# Mutating a minibinder against ribonucleoside-diphosphate reductase subunit beta

The target is ribonucleoside-diphosphate reductase subunit beta: MAKYLDGSANHWMPEEIPMHDDIKCWNDPQALRPEEREMVERNLGFFSTADSLVANNLVLAVYKHITNPECRQYLLRQAFEEAIHTHAYQYCVQSLGLDEARIFNMYRELPAVATKAEWALPFTQSLGDPTFKTGTHKDNQRLLRDLIAFYVVFEGIFFYVGFTQILSLGRRNKLTGVSQQFQYILRDESMHMNFGIDVINQIKNENPTLWTEEFQQEMINLITKGVELETQYGRDTMPKPMLGMDAQKFEEYIKFIANRRFESIGLPHQYPGATNPFEWMSEMMDLNKEKNFFETRVTEYKTGGQLKF

The starting binder is: NQEEIEKKLKELEEEFFETFQDFKENLGSLSIREISEALVRLAEILQEYQEVAKKSGRKSLIKR

Every structure and binding outcome described here comes from a computer prediction, not a measurement.

## Leu46 to Ile and Gln47 to Gly

On the binder's second helix, Leu46 rests against the target's Leu76, Arg77 and Phe80, while Gln47 has no lasting contact. What happens if we mutate Leu46 to Ile and Gln47 to Gly?

Predicted affinity is about the same, so the starting design remains the baseline. Ile46 keeps leucine's partners, suggesting that either shape fits here.

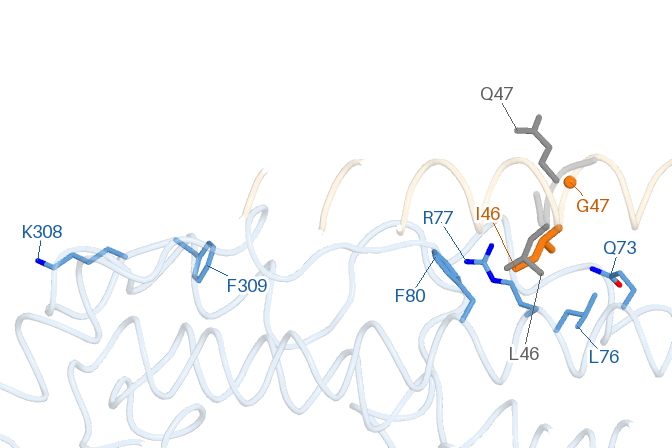
Leu46 to Ile and Gln47 to Gly, with old side chains in gray, new in orange, and target residues including Leu76, Arg77 and Phe80 in blue. Dashes in these pictures mark polar contacts in a single prediction; the description keeps to bonds found in a majority of the models.

## Phe16 to Gln and Val40 to Thr

Phe16, on the binder's first helix, touches target Leu76; Val40, on the second, makes no consistent contact. How does a more polar candidate fare, with Phe16 to Gln and Val40 to Thr?

Predicted binding is weaker, and both mutations are dropped. The candidate cannot be placed reliably on the target. Losing hydrophobic cover over Leu76 is a plausible cause, though Thr40 may contribute.

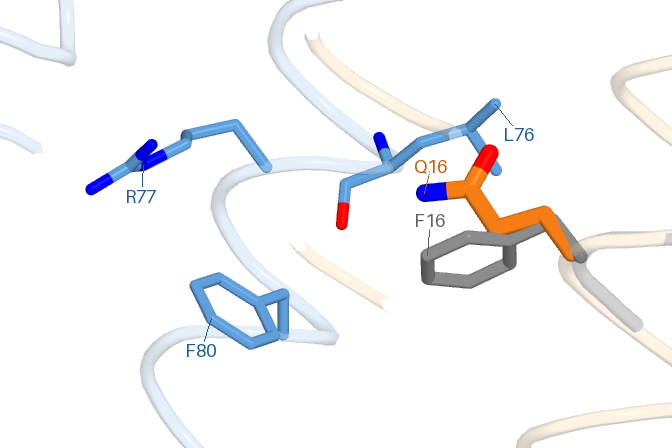
Phe16 to Gln, laid onto the earlier design's pose, beside target Leu76, Arg77 and Phe80.

## Ile32 to Met and Leu61 to Phe

Ile32, early in the binder's second helix, meets target Glu15 and Tyr91. Leu61, in the binder's tail loop, touches target Asn68 and Gln202 and forms a backbone hydrogen bond with Thr67. Do Ile32 to Met and Leu61 to Phe make a difference?

The ranking hardly moves, and the baseline stays. Met32 lies against target His87, Tyr91 and Gln94, and Phe61 adds Cys71. Some contacts with target Pro69 and Leu143 disappear, perhaps offsetting these gains.

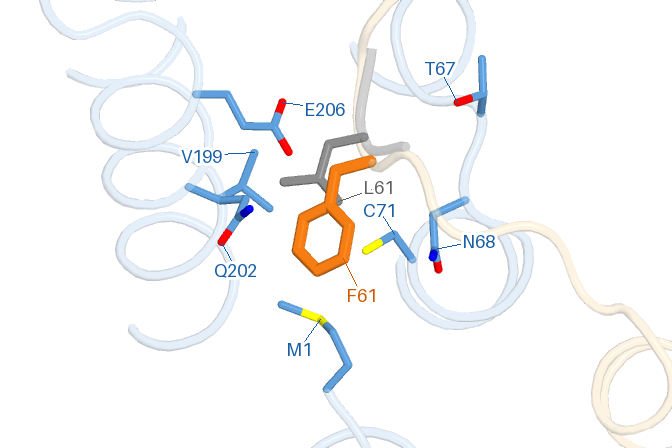
Leu61 to Phe among target Thr67, Asn68, Cys71 and Gln202.

## Glu13 to Leu

Glu13, on the binder's first helix, hydrogen-bonds to target Tyr63 and forms a salt bridge with Arg72. What should we expect from Glu13 to Leu?

The candidate ranks about level with the baseline and is not kept. Leucine can make neither polar interaction, but the modelled pose is too uncertain to explain why the ranking holds.

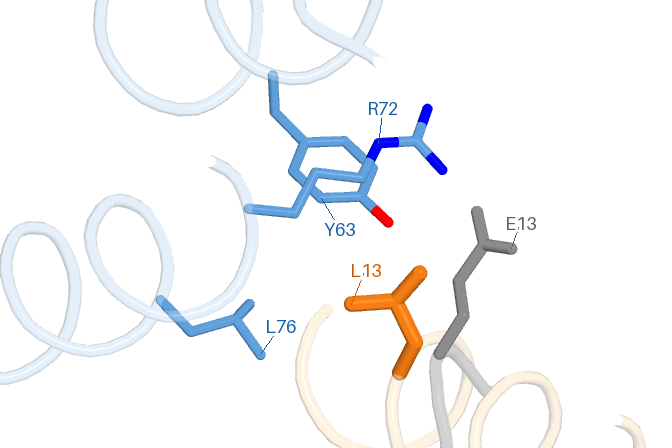
Glu13 to Leu beside target Tyr63, Arg72 and Leu76.

## Leu46 to Met

Binder Leu46 still sits on target Leu76, Arg77 and Phe80. What does the more flexible side chain of Leu46 to Met do?

Predicted affinity is essentially unchanged, so leucine stays. No dependable pose emerges, leaving methionine's contacts unknown.

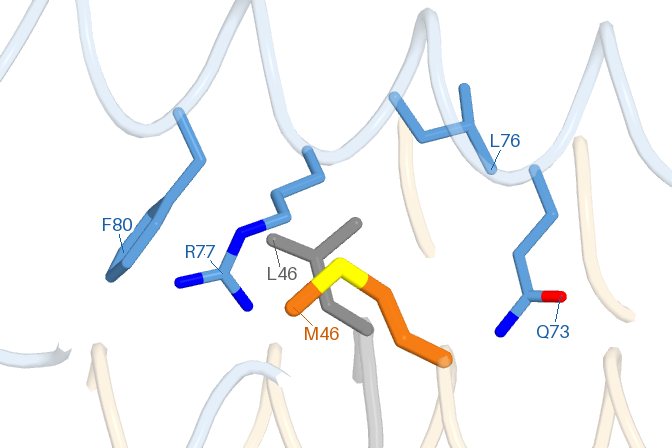
Leu46 to Met with target Gln73, Leu76, Arg77 and Phe80.

## Arg58 to Lys and Lys63 to Glu

In the binder's tail, Arg58 and Lys63 both touch target Thr67, and the backbone of Lys63 hydrogen-bonds to target Thr134. How do Arg58 to Lys and Lys63 to Glu play out?

They leave predicted binding much as it was, and neither is retained. Lys58 only grazes the target, while Glu63 keeps the bond to Thr134. A backbone bond needs no particular side chain, which may be why the charge reversal is tolerated.

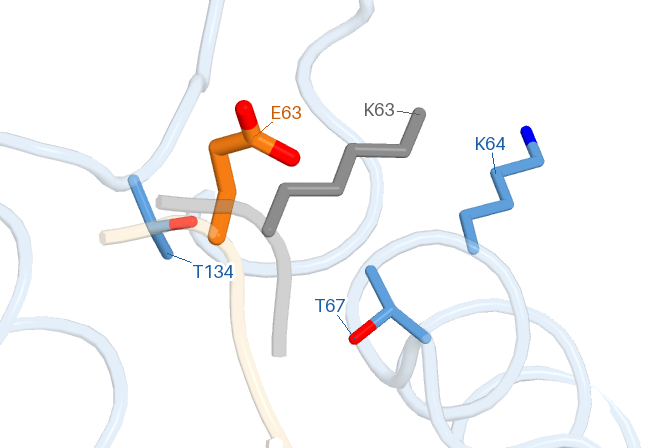
Lys63 to Glu near target Lys64, Thr67 and Thr134.

## Lys24 to Met and Leu39 to Phe

Lys24, on the binder's first helix, just brushes target Asn56 and Asn57. Leu39, on the second, contacts target Met13, Phe80 and Ile84. What follows from Lys24 to Met and Leu39 to Phe?

Predicted affinity increases, and this candidate becomes the baseline. Met24 settles against target Ala83, and Phe39 keeps leucine's partners. Both probably cover this nonpolar surface more fully, but their contributions cannot be separated.

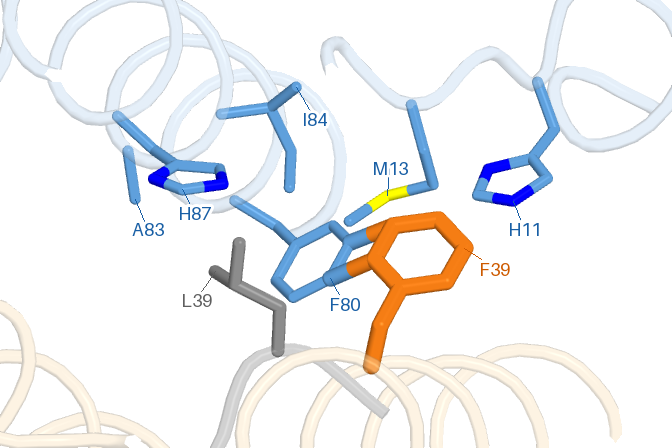
Leu39 to Phe among target Met13, Phe80, Ala83, Ile84 and His87.

## Ile62 to Trp

Ile62, in the binder's tail, lies against target Asn140, Leu143 and Ile203. How does that site respond to the extra bulk of Ile62 to Trp?

This lone mutation is expected to enhance affinity, and it is carried forward. Trp62 keeps those neighbours, reaches target Thr134 and makes a backbone hydrogen bond to Thr67. The broad indole ring likely seats the tail better, although helix contacts also shift.

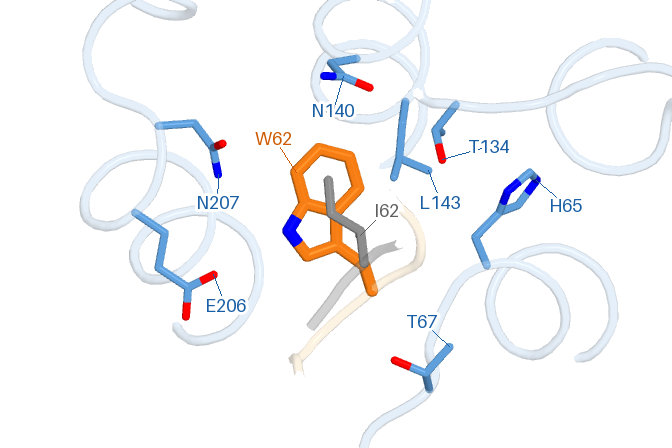
Ile62 to Trp with target Thr67, Thr134, Asn140 and Leu143.

## Lys63 to Val and Arg64 to Leu

Binder Lys63 now touches target Thr67 and makes backbone hydrogen bonds with His65 and Thr134. The terminal Arg64 skims target Thr134, Gly135 and Glu206. What if the tip turns hydrophobic, through Lys63 to Val and Arg64 to Leu?

The candidate ranks worse and is set aside. Both new residues reach target Ile203, but the pose shifts, and binder Lys59 and Ser60 lose backbone hydrogen bonds to target Asn68 and Thr67. The new side chains may pull the tail out of a better arrangement.

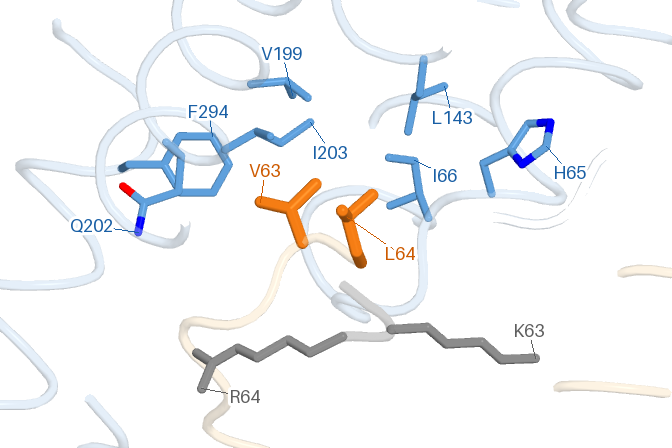
Lys63 to Val and Arg64 to Leu, with the old binder laid onto the new pose, near target Ile66, Gln202, Ile203 and Phe294.

## Ser36 to His and Tyr49 to Phe

On the binder's second helix, Ser36 currently has no stable partner, and Tyr49 leans on target Gln73 and Leu76. Where do Ser36 to His and Tyr49 to Phe take us?

Predicted binding is stronger, and both join the baseline. Phe49 adds target Arg72 to its neighbours, His36 lightly touches target Met13, and the tail's hydrogen bonds rearrange. Shedding the hydroxyl may let the ring sit closer, but neither mutation is tested alone.

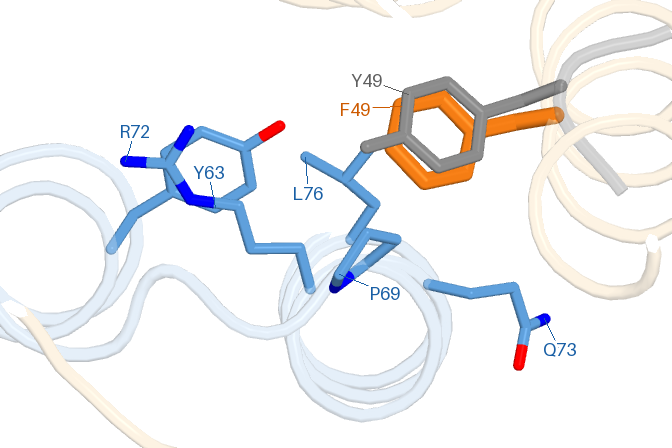
Tyr49 to Phe beside target Arg72, Gln73 and Leu76.

## Ile32 to His and Ser60 to Asp

Binder Ile32 contacts target Glu15, while the tail's Ser60 hydrogen-bonds through its backbone to target Asn68. What would you predict for Ile32 to His with Ser60 to Asp?

The pair is predicted to boost binding and is kept. His32 meets target Tyr91 and hydrogen-bonds to Gln94, and the backbone of Asp60 bonds with target Thr67 and Asn68. Histidine may offer a polar match that the earlier methionine lacked, or the gain may come from a better-ordered tail.

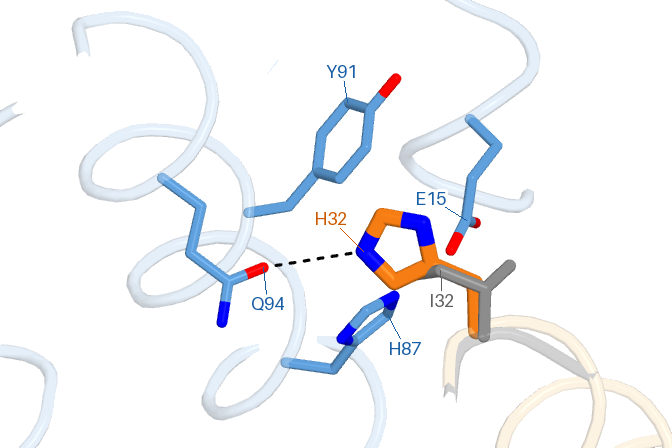
Ile32 to His with target Glu15, His87, Tyr91 and Gln94.

## Leu27 to His and Leu46 to Ile

Leu27, late in the binder's first helix, touches target Thr86 and Gln90. Binder Leu46 covers target Leu76, Arg77 and Phe80, with a backbone hydrogen bond to Gln73. What comes of combining Leu27 to His and Leu46 to Ile?

This candidate ranks better and takes over as the baseline. His27 stays against Thr86 and hydrogen-bonds to Gln90, although binder His32 loses its bond to target Gln94. Ile46 keeps the packing but not the backbone bond. Since Ile46 made little difference earlier alongside Gly47, the polar pairing of His27 is the likelier cause, though it is not isolated.

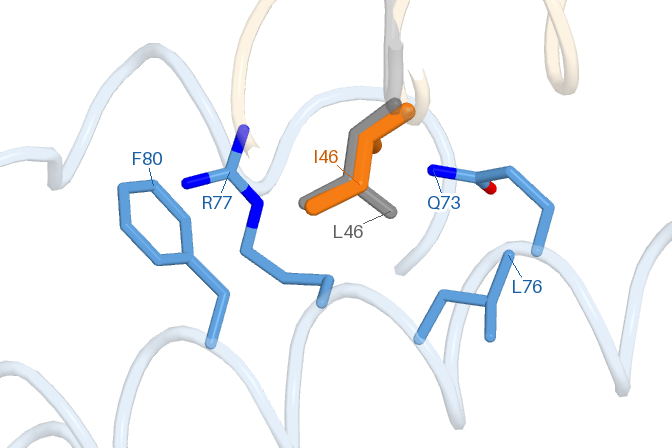
Leu46 to Ile against target Gln73, Leu76, Arg77 and Phe80.

## Gln21 to Asn and Phe39 to Leu

Gln21, on the binder's first helix, reaches target Leu60, and binder Phe39 now spans target Met13, Phe80, Ala83, Ile84 and His87. Does size matter when we mutate Gln21 to Asn and Phe39 to Leu?

Predicted affinity decreases, so the baseline stands. Asn21 has no regular contact, and Leu39 misses His87. Both side chains seem too short for these contacts, which fits the earlier gain when Phe39 arrived with Met24.

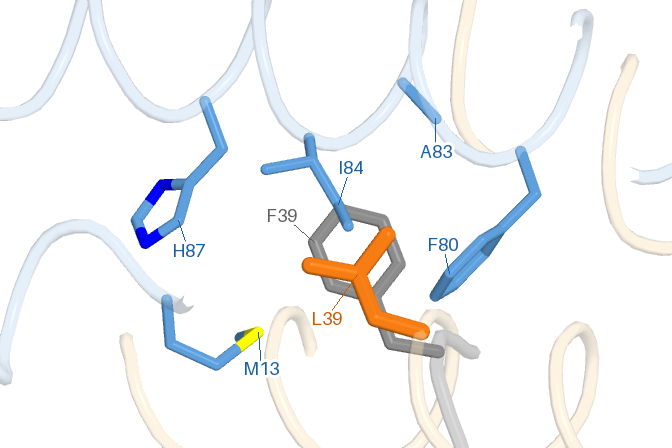
Phe39 to Leu with target Met13, Phe80, Ala83, Ile84 and His87.

## Ile35 to Lys and Ser56 to Asp

Toward opposite ends of the binder's second helix, Ile35 touches target His87 and Ser56 touches target Pro69. What is the effect of adding charges with Ile35 to Lys and Ser56 to Asp?

There is no clear change in predicted binding, and neither is adopted. Both contacts persist, and Lys35 adds a hydrogen bond to target Gln90. Losses elsewhere, including binder Arg58's bond to the backbone of target Thr67, may cancel any benefit.

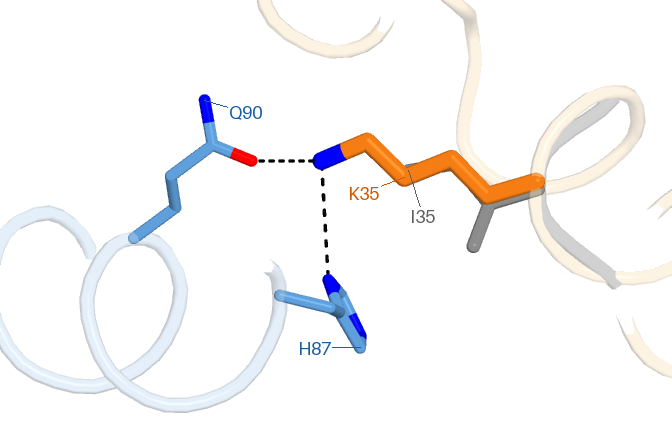
Ile35 to Lys beside target His87 and Gln90.

## Ile35 to Val and Phe49 to Ile

Binder Ile35 still meets target His87, and binder Phe49 lies across target Arg72, Gln73 and Leu76. How do Ile35 to Val and Phe49 to Ile fare, given that both positions stay hydrophobic?

Predicted binding is far weaker, and the candidate is discarded. Val35 still reaches His87, but Ile49 has only a glancing contact with Leu76, and binder Leu9 and Ala53 lose touch with target Pro69. The missing ring is the likeliest cause, although valine may share the blame.

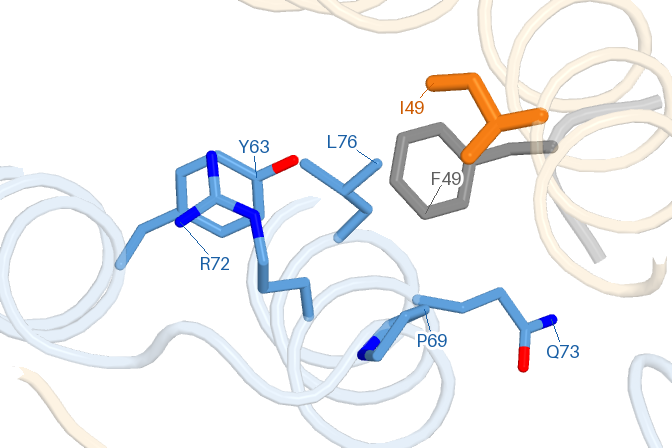
Phe49 to Ile near target Pro69, Arg72, Gln73 and Leu76.

## The resulting design

The best design carries Lys24 to Met, Leu27 to His, Ile32 to His, Ser36 to His, Leu39 to Phe, Leu46 to Ile, Tyr49 to Phe, Ser60 to Asp and Ile62 to Trp. It ranks far better than the start, and its interface is predicted with confidence.

Its sequence is: NQEEIEKKLKELEEEFFETFQDFMENHGSLSHREIHEAFVRLAEIIQEFQEVAKKSGRKDLWKR

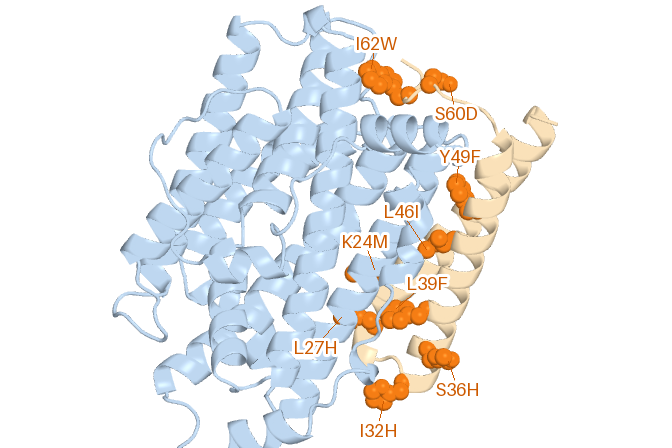
The whole final complex, with the target in pale blue, the binder in pale orange and side chains that differ from the start as orange spheres.

## What does this target want from a binder?

The predictions favor broad hydrophobic cover of the target helix bearing Leu76, Phe80 and Ala83. The binder supplies it with phenylalanines at 16, 17, 20, 39 and 49, supported by Met24, Leu42 and either leucine or isoleucine at 46.

At the edges, they favor polar partners such as binder His27 for target Gln90. Binder Glu13 pairs with target Tyr63 and Arg72, though replacing it leaves the ranking level. His32 and His36 arrive in improved candidates but have no firm contacts in the final model, so their value is uncertain.

In the tail, the predictions favor a large aromatic at 62 and a backbone that hydrogen-bonds along target Thr67 and Asn68. Trp62 is the only gain traced to a single mutation, although it retains just target Ile203 as a steady partner in the final model.

The changes to avoid, each inferred from paired mutations, are removing the rings at binder positions 16, 39 and especially 49, shortening Gln21, and making Lys63 and Arg64 hydrophobic.